A binder at this site must suit two kinds of chemistry at once: exposed aromatic rings that offer packing, and carboxylates and amides that are costly to bury without polar partners. The target was a DUF7683 domain-containing protein from Flavobacteriaceae, and the binder an antibody Fv. No binding was measured; every structure and effect here came from a prediction model.

Target sequence: MKIIRMFDVFCKNSNQLVDEIVIPNLDVEVVKKLIDLKKGDINLYYQYEVKGKLKEHFENIGYNFQTDNFDYFLSCYQDN

Starting design: VH: QVQLQESGPGLVAPSQSLSITCTVSGFSLTSSAVNWVRQPPGKGLEWLGMIRIGGGTTYNSALKSRLSISKDNSKSQVFLKMNSLHTDDTARYYCARQYFFGMDYWGQGTTLTVSS VL: DIVLTQSPASLSASVGETVTITCRASGNVGKQLAWYQQKQGKSPQLLVYYTDNLMDGVPSRFSGSGSGTQYSLKINSLQPEDFGSYYCQHEFFGRHTFGGGTKLEIK

Backbone model:
């Protein structure tokens, strides 16, 4: 079982999924403390908008977000 | 103008395999994900799978062992394969473009009948 | 996986009435819920995304609402063109799920 963690990137004008930015080493327990965690999301499998503390965390790691033009969501799926 | 169009065999015998092609225009498969959805006659919608812009795939967990989705970006085509067909697989098959966490543009669908 | 339960399964109403269709999720879907209309013999059409955002061209008599596990689609002042089937939908863990549908018939 391989979990792919990434940012889903949606263009604000079209809401199309225009990019995926793979996050190779997500620290799940750190991220859970930075978001309003959905009830029962033990493994962080739900999607969360990249904003506030979560955005600052990833910016401090070196990610860049163009939020004037895009919406970013922390997402995941199971690789087949 | 955004369009998706499905084409498939129409009639297939049980235990055979299905291949359906979704041809898209008005957008690029390198910047949009595509979903497959089916609808048995008189019944509801059932999501089958999705292919993402980078080629990653997810499938309906109940059908995963029988499904394969692939694409050719240069031909603007997405392919659905389903093995070991049953009469229960009789349905209209749609491809649809991802829009946020939903699907905005749908093809007209193509009907598959699985019968002896 | 998240299970979406729609109610009612079918509904009859007159032109001019207001109706509400509900979608209950087996887990918190965080407002990531969409609504589709499907008219007889046609492809589904996205009406609402992310709980309450109407697609362009959708009449304002449609509205979505909800949070957590409970979501609704409300149609004010029903018109003859509103009859058909309605589906809710959610994405979780890279997989989409549809509700079982609600068939809206005009009396």
């Amino acid at each position: 079982m391989k979990i792919i963690r990434m940012f889903d990137v949606f263009c604000k004008n079209s809401n199309q999924l225009v990019d995926e930015i793979v996050i190779p080493n997500l620290d799940v327990e750190v991220v859970k403390k930075l978001i309003d965690l959905k009830k029962g999301d033990i493994n962080l499998y739900y999607q969360y908008e990249v904003k506030g503390k979560l955005k600052e965390h990833f910016e401090n790691i070196g990610y860049n977000f163009q939020t004037d033009n895009f919406d970013y969501f922390l997402s995941c799926y199971q690789d087949n | 103008q955004v369009q998706l169009q499905e084409s498939g065999p129409g009639l297939v015998a049980p235990s055979q395999s299905l291949s359906i092609t979704c041809t898209v225009s008005g957008f690029s498969l390198t910047s949009s994900a595509v979903n497959w959805v089916r609808q048995p006659p008189g019944k509801g919608l059932e999501w089958l799978g999705m292919i993402r812009i980078g080629g990653g795939t997810t499938y309906n967990s109940a059908l995963k062992s029988r499904l394969s989705i692939s694409k050719d970006n240069s031909k603007s085509q997405v392919f659905l394969k389903m093995n070991s067909l049953h009469t229960d697989d009789t349905a209209r098959y749609y491809c649809a473009r991802q829009y946020f966490f939903g699907m905005d543009y749908w093809g007209q669908g193509t009907t598959l009948t699985v019968s002896s | 996986d998240i299970v979406l339960t729609q109610s009612p399964a079918s509904l009859s109403a007159s032109v001019g009435e207001t109706v509400t269709i509900t979608c209950r999720a087996s887990g918190n879907v965080g407002k990531q819920l969409a609504w589709y209309q499907q008219k007889q013999g046609k492809s589904p059409q996205l009406l609402v995304y992310y709980t309450d955002n109407l697609m362009d061209g959708v009449p304002s008599r449609f509205s979505g609402s909800g949070s957590g596990t409970q979501y609704s689609l409300k149609i004010n002042s029903l018109q003859p063109e509103d009859f058909g089937s309605y589906y809710c939908q959610h994405e979780f863990f890279g997989r989409h799920t549809f509700g079982g549908g609600t068939k809206l018939e005009i009396k």

Binder residues carry HC (heavy chain) or LC (light chain); unprefixed residues are the target's. Numbering is sequential along each chain. Each variant was built on and compared with the running best, initially the starting design.

The first variant combined HC Ala33Ile, LC Gln32His and LC Phe93Ile. The alanine had grazed Leu17, the glutamine hydrogen-bonded to Gln47, and the phenylalanine, in CDR-L3, lay against Ile3, Tyr45 and Cys76 through Gln78. Predicted binding was weaker. The histidine kept the bond and HC Ile33 packed on Leu17, but LC Ile93 covered less of its patch, a possible cost.

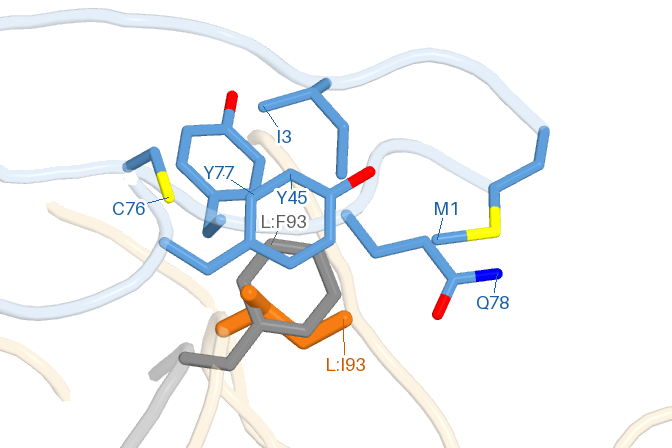
LC Phe93Ile near Ile3, Tyr45 and Gln78, with the old side chain gray, the new orange and target residues blue. In every panel, a dashed line is a polar contact in that particular model; the discussion ignores those that don't recur across predictions.

HC Tyr99Leu and LC Phe93Leu replaced the CDR-H3 tyrosine that hydrogen-bonded to Asn15 and, again, the ring over Tyr45. The pair was predicted to be very damaging. HC Leu99 touched Asn15 and Gln16 but lacked a hydroxyl for the bond, while LC Leu93 packed only on Tyr45. Either loss could have mattered.

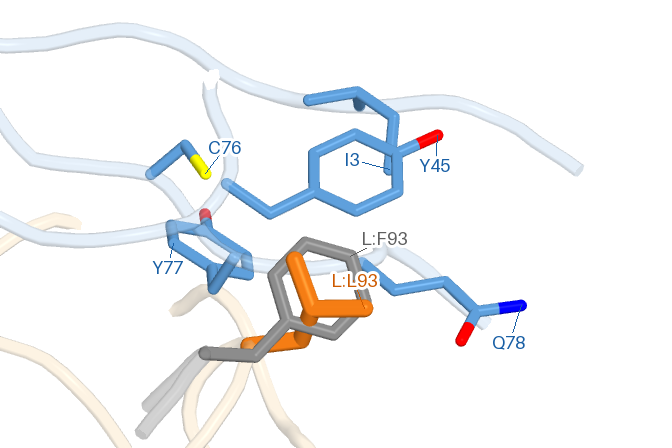
LC Phe93Leu beside Ile3, Tyr45 and Tyr77.

LC Phe92Leu and LC Gly94Phe changed a ring resting on Tyr45 and Tyr46 and a glycine skimming Cys76 and Tyr77. This variant scored far below the running best. The leucine lost Tyr45, and the new ring met Met6, Asp8 and Tyr77, perhaps crowding out the salt bridge from HC Arg52 to Asp8, which disappeared.

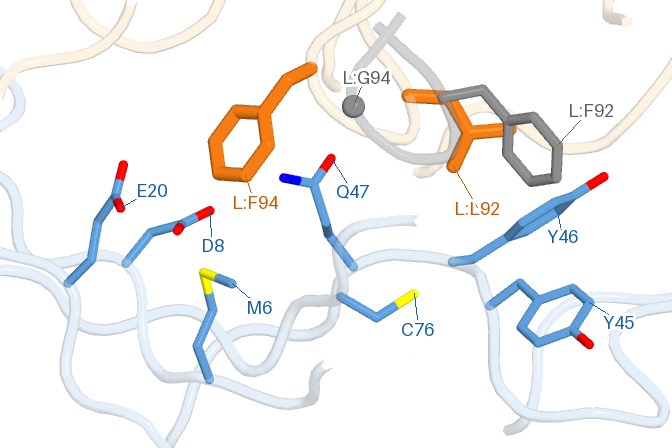
LC Gly94Phe and LC Phe92Leu with Met6, Asp8, Tyr45 and Tyr46.

Next came HC Gly54Lys, in CDR-H2 at the fringe of Glu20, and HC Phe100Tyr, whose ring sat on Phe10 and Phe73. They were expected to enhance affinity, and both were carried forward. The lysine formed a salt bridge with Asp19 and bonded to the Glu20 backbone; the tyrosine kept the packing and added a hydrogen bond to Asp71. Both plausibly suited these acidic neighbours.

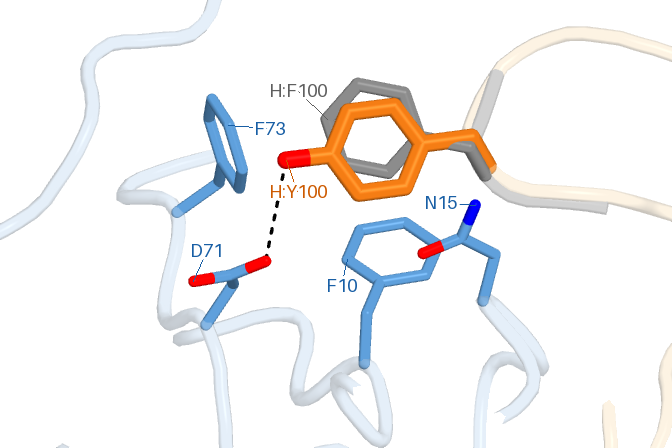
HC Phe100Tyr among Phe10, Asn15, Asp71 and Phe73.

HC Ser32Leu, HC Arg52Tyr and HC Tyr99Lys replaced the partners of Gln16, of Asp8 and Glu20, and of Asn15, respectively. The result was expected to be a much weaker binder. The model could not place it reliably, so the cause is uncertain, though removing a positive charge between carboxylates is a natural suspect.

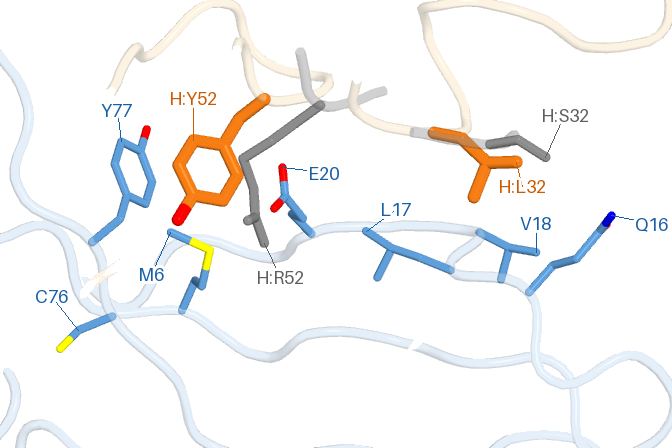
HC Arg52Tyr and HC Ser32Leu with Gln16, Glu20 and Tyr77.

HC Tyr99Leu, at Asn15, was then paired with LC Asn28Ser, whose backbone bonded to Tyr46, and LC Tyr50Leu, at the edge of Phe73. Predicted binding fell steeply. The serine preserved its backbone bond, and LC Leu50 made no lasting contact. Asn15 lost its bonds to both HC position 99 and LC Tyr49, suggesting a disturbed polar network.

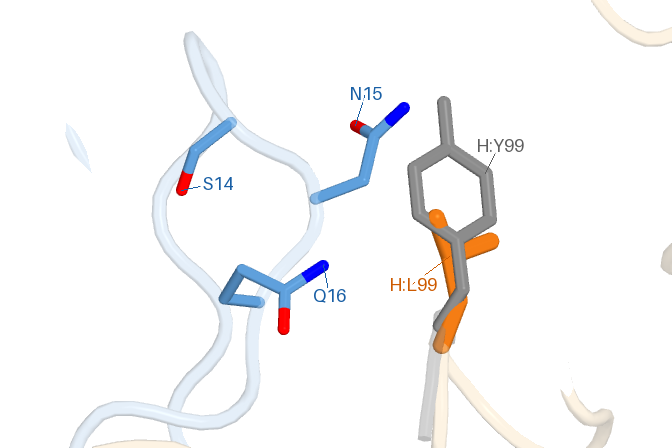
HC Tyr99Leu beside Ser14, Asn15 and Gln16.

HC Ser31Pro altered a residue brushing Gln16 through Val18, HC Tyr100Phe the partner of Asp71, and LC Phe92Pro the ring on Tyr45 and Tyr46. Together they were predicted to be severely damaging. The Asp71 bond went, as did that from HC Ser32 to Gln16, but the likelier cost was LC Pro92 leaving both tyrosines.

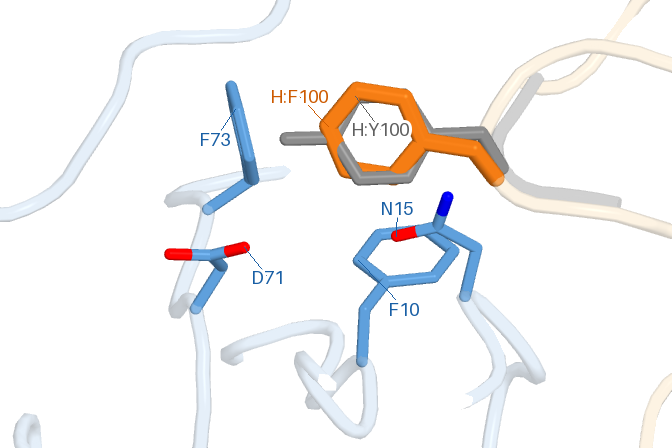
HC Tyr100Phe with Phe10, Asn15, Asp71 and Phe73.

HC Arg52Leu took away the charge facing Asp8 and Glu20, alongside LC Phe93Tyr and LC Gly94Val, both by Cys76 and Tyr77. The set was expected to reduce affinity. The leucine still packed on Glu20 and Tyr77, the valine touched Cys76, and the tyrosine bonded to Asp8, probably an incomplete replacement for the salt bridges.

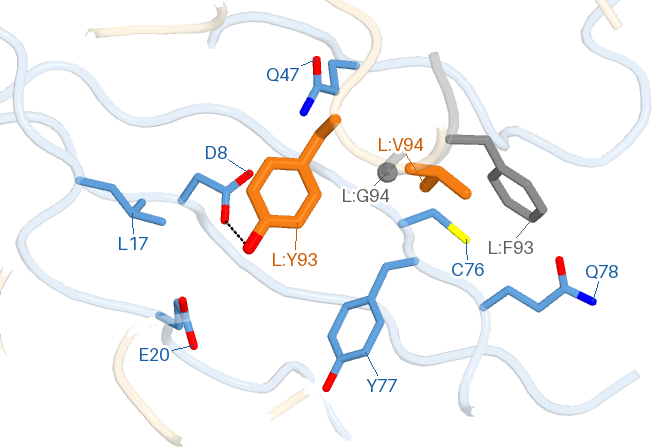
LC Phe93Tyr and LC Gly94Val near Asp8, Cys76 and Tyr77, with the old binder laid onto the new pose.

Another variant joined HC Ser32His, at Gln16, and HC Lys54Arg, at Asp19, with LC Gly94Glu, beside Cys76 and Tyr77. It scored well below the running best. Both HC replacements retained their polar contacts. The glutamate bonded to Ser75 but sat close to Asp8, making charge repulsion the likeliest explanation.

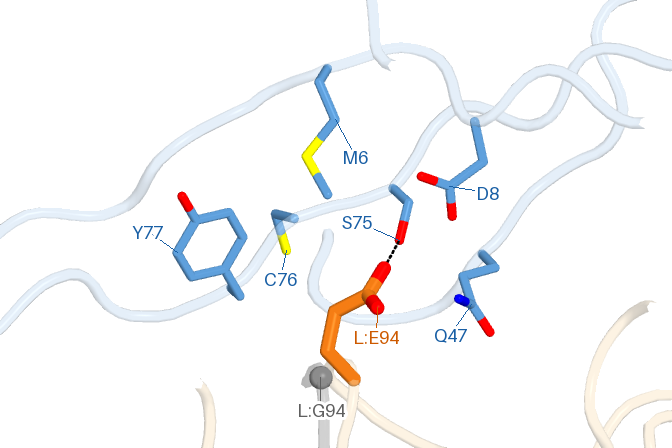
LC Gly94Glu with Met6, Asp8, Ser75 and Tyr77.

HC Ser31Asp and LC Gly30Leu changed residues lightly touching Gln16 through Val18 and Lys38, respectively, while LC Phe93Tyr revisited the patch around Tyr45. A weaker binder was predicted. The aspartate stayed peripheral, the leucine packed on Lys38, Tyr46 and Tyr48, and the tyrosine lost only Ile3. These contacts did not clearly explain the decline.

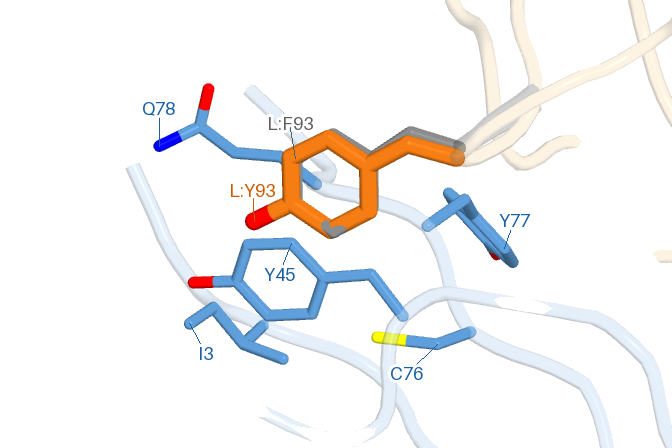
LC Phe93Tyr against Ile3, Tyr45 and Tyr77.

HC Tyr99Gly removed a side chain bonded to Asn15, while LC Phe92Tyr and LC Phe93Ile changed both rings on Tyr45. Predicted binding was far weaker. LC Tyr92 kept its packing and LC Ile93 much of its own, but the glycine hardly reached Asn15 and HC Arg52 lost Asp8. The missing HC tyrosine may have contributed most.

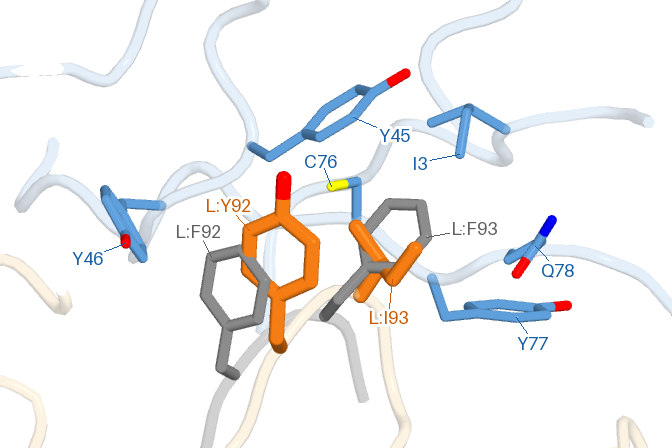
LC Phe93Ile and LC Phe92Tyr with Ile3, Tyr45 and Tyr46.

HC Tyr100Phe, at Asp71, was tried with LC Gln32Glu, which had rested on Gln47, and LC Gly94Asn, next to Cys76 and Tyr77. The combination was predicted to be advantageous and became the running best. The glutamate formed a salt bridge with Lys38. The asparagine bonded to Ser75 and the Cys76 backbone and packed on Tyr77, bringing no charge toward Asp8. These gains apparently outweighed losing the Asp71 bond.

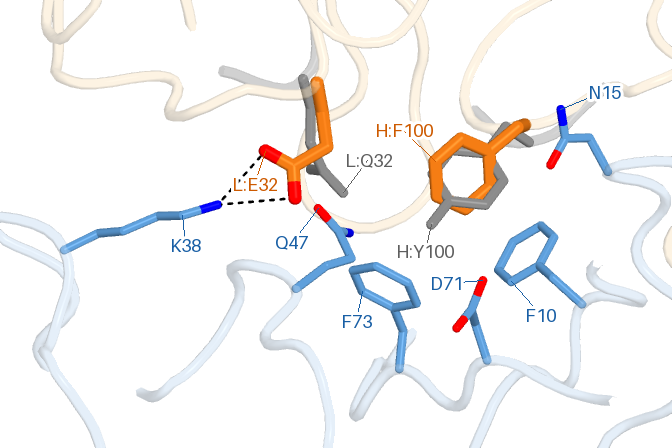
HC Tyr100Phe and LC Gln32Glu with Phe10, Lys38, Gln47 and Asp71.

HC Tyr99Leu, at Asn15, was combined with LC Gly30Arg and LC Tyr50Phe, previously in faint contact with Lys38 and Phe73. Affinity was expected to drop sharply. The arginine bonded to Tyr46 and the Lys39 backbone, but LC Phe50 found no stable partner and HC Phe101 left Gln47 and Phe73. The lost Asn15 bond was again a plausible cause.

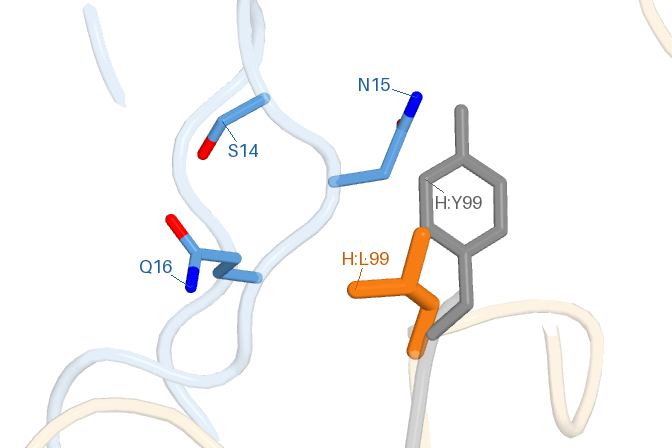
HC Tyr99Leu near Ser14, Asn15 and Gln16.

HC Thr58Val changed a residue lying on Tyr77, HC Gln98Phe one grazing Gln16, and LC Phe93Met the ring spanning Ile3 to Gln78. This variant scored above the running best, and all three were kept. The valine stayed on Tyr77, and the methionine held Tyr45 and Cys76. HC Phe98 packed on Phe10 and Leu17 and bonded through its backbone to Gln16, probably the main gain, though it was never tested alone.

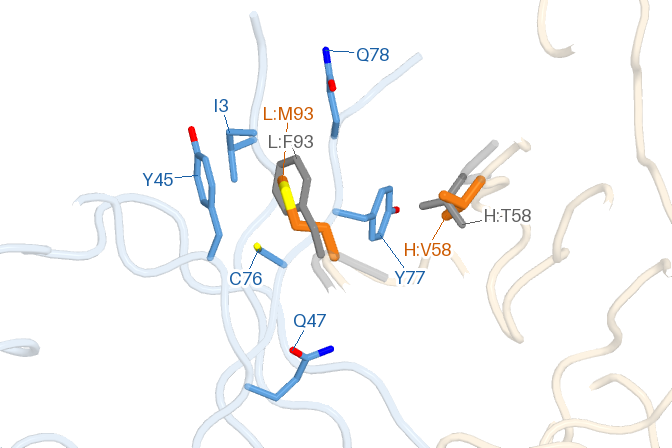
LC Phe93Met and HC Thr58Val with Tyr45, Cys76 and Tyr77.

HC Arg52Glu reversed the charge facing Asp8 and Glu20, accompanied by LC Met93Ile, on Tyr45 and Cys76, and LC Asn94Ser, at Ser75. They were predicted to be highly damaging. No dependable binding geometry emerged, but a carboxylate placed among carboxylates would likely be repelled.

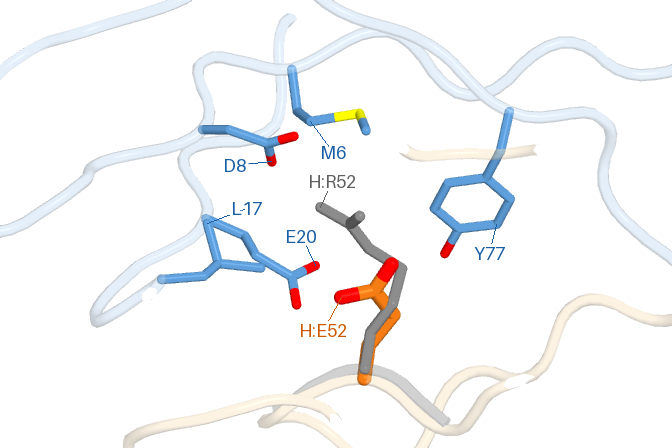
HC Arg52Glu near Asp8, Glu20 and Tyr77, with the variant laid onto the earlier design's pose.

HC Ser31Thr, HC Arg97Asn and HC Tyr99Phe altered residues skirting Leu17, packing on Gln16 and bonding to Asn15, respectively. Predicted binding weakened. The threonine stayed marginal, the asparagine hardly reached Gln16, and the phenylalanine touched Asn15 without a hydrogen bond. HC Lys54 also lost its salt bridge, so the cost was probably shared.

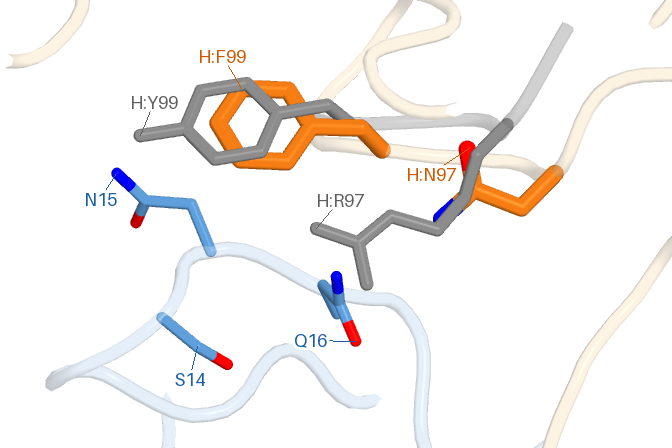
HC Tyr99Phe and HC Arg97Asn beside Ser14, Asn15 and Gln16.

The best design overall carried HC Gly54Lys, HC Thr58Val, HC Gln98Phe, LC Gln32Glu, LC Phe93Met and LC Gly94Asn, with HC position 100 back to phenylalanine. It was expected to be a much stronger binder than the start, and its interface was modelled with confidence.

Final design: VH: QVQLQESGPGLVAPSQSLSITCTVSGFSLTSSAVNWVRQPPGKGLEWLGMIRIKGGTVYNSALKSRLSISKDNSKSQVFLKMNSLHTDDTARYYCARFYFFGMDYWGQGTTLTVSS VL: DIVLTQSPASLSASVGETVTITCRASGNVGKELAWYQQKQGKSPQLLVYYTDNLMDGVPSRFSGSGSGTQYSLKINSLQPEDFGSYYCQHEFMNRHTFGGGTKLEIK

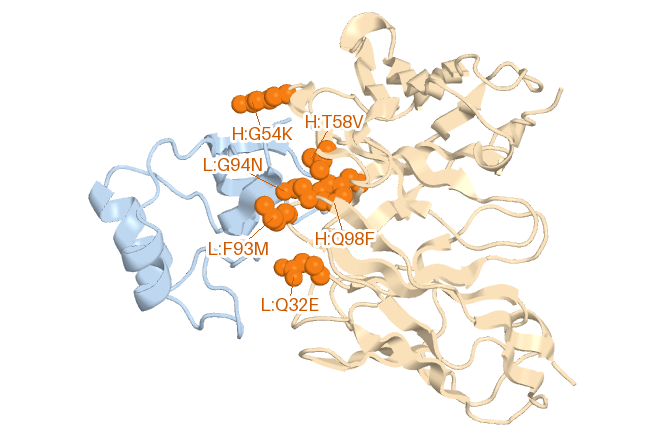
The final complex, with the target pale blue, the binder pale orange and side chains that differ from the start as orange spheres.

Because substitutions came in groups, individual preferences remained inferences. The predictions favored positive side chains at HC 52 and 54 against Asp8, Asp19 and Glu20, and a carboxylate at LC 32 against Lys38. They favored aromatic rings at HC 98, 100 and 101 around Phe10 and Phe73, phenylalanine at LC 92 on Tyr45 and Tyr46, and methionine or phenylalanine at LC 93. Among polar contacts, they favored tyrosine at HC 99 for Asn15 and a small neutral amide at LC 94 for Ser75 and Cys76. They disfavored removing or reversing the charge of HC Arg52, replacing HC Tyr99 or LC Phe92, and putting an acid or a bulky ring at LC 94, close to Asp8.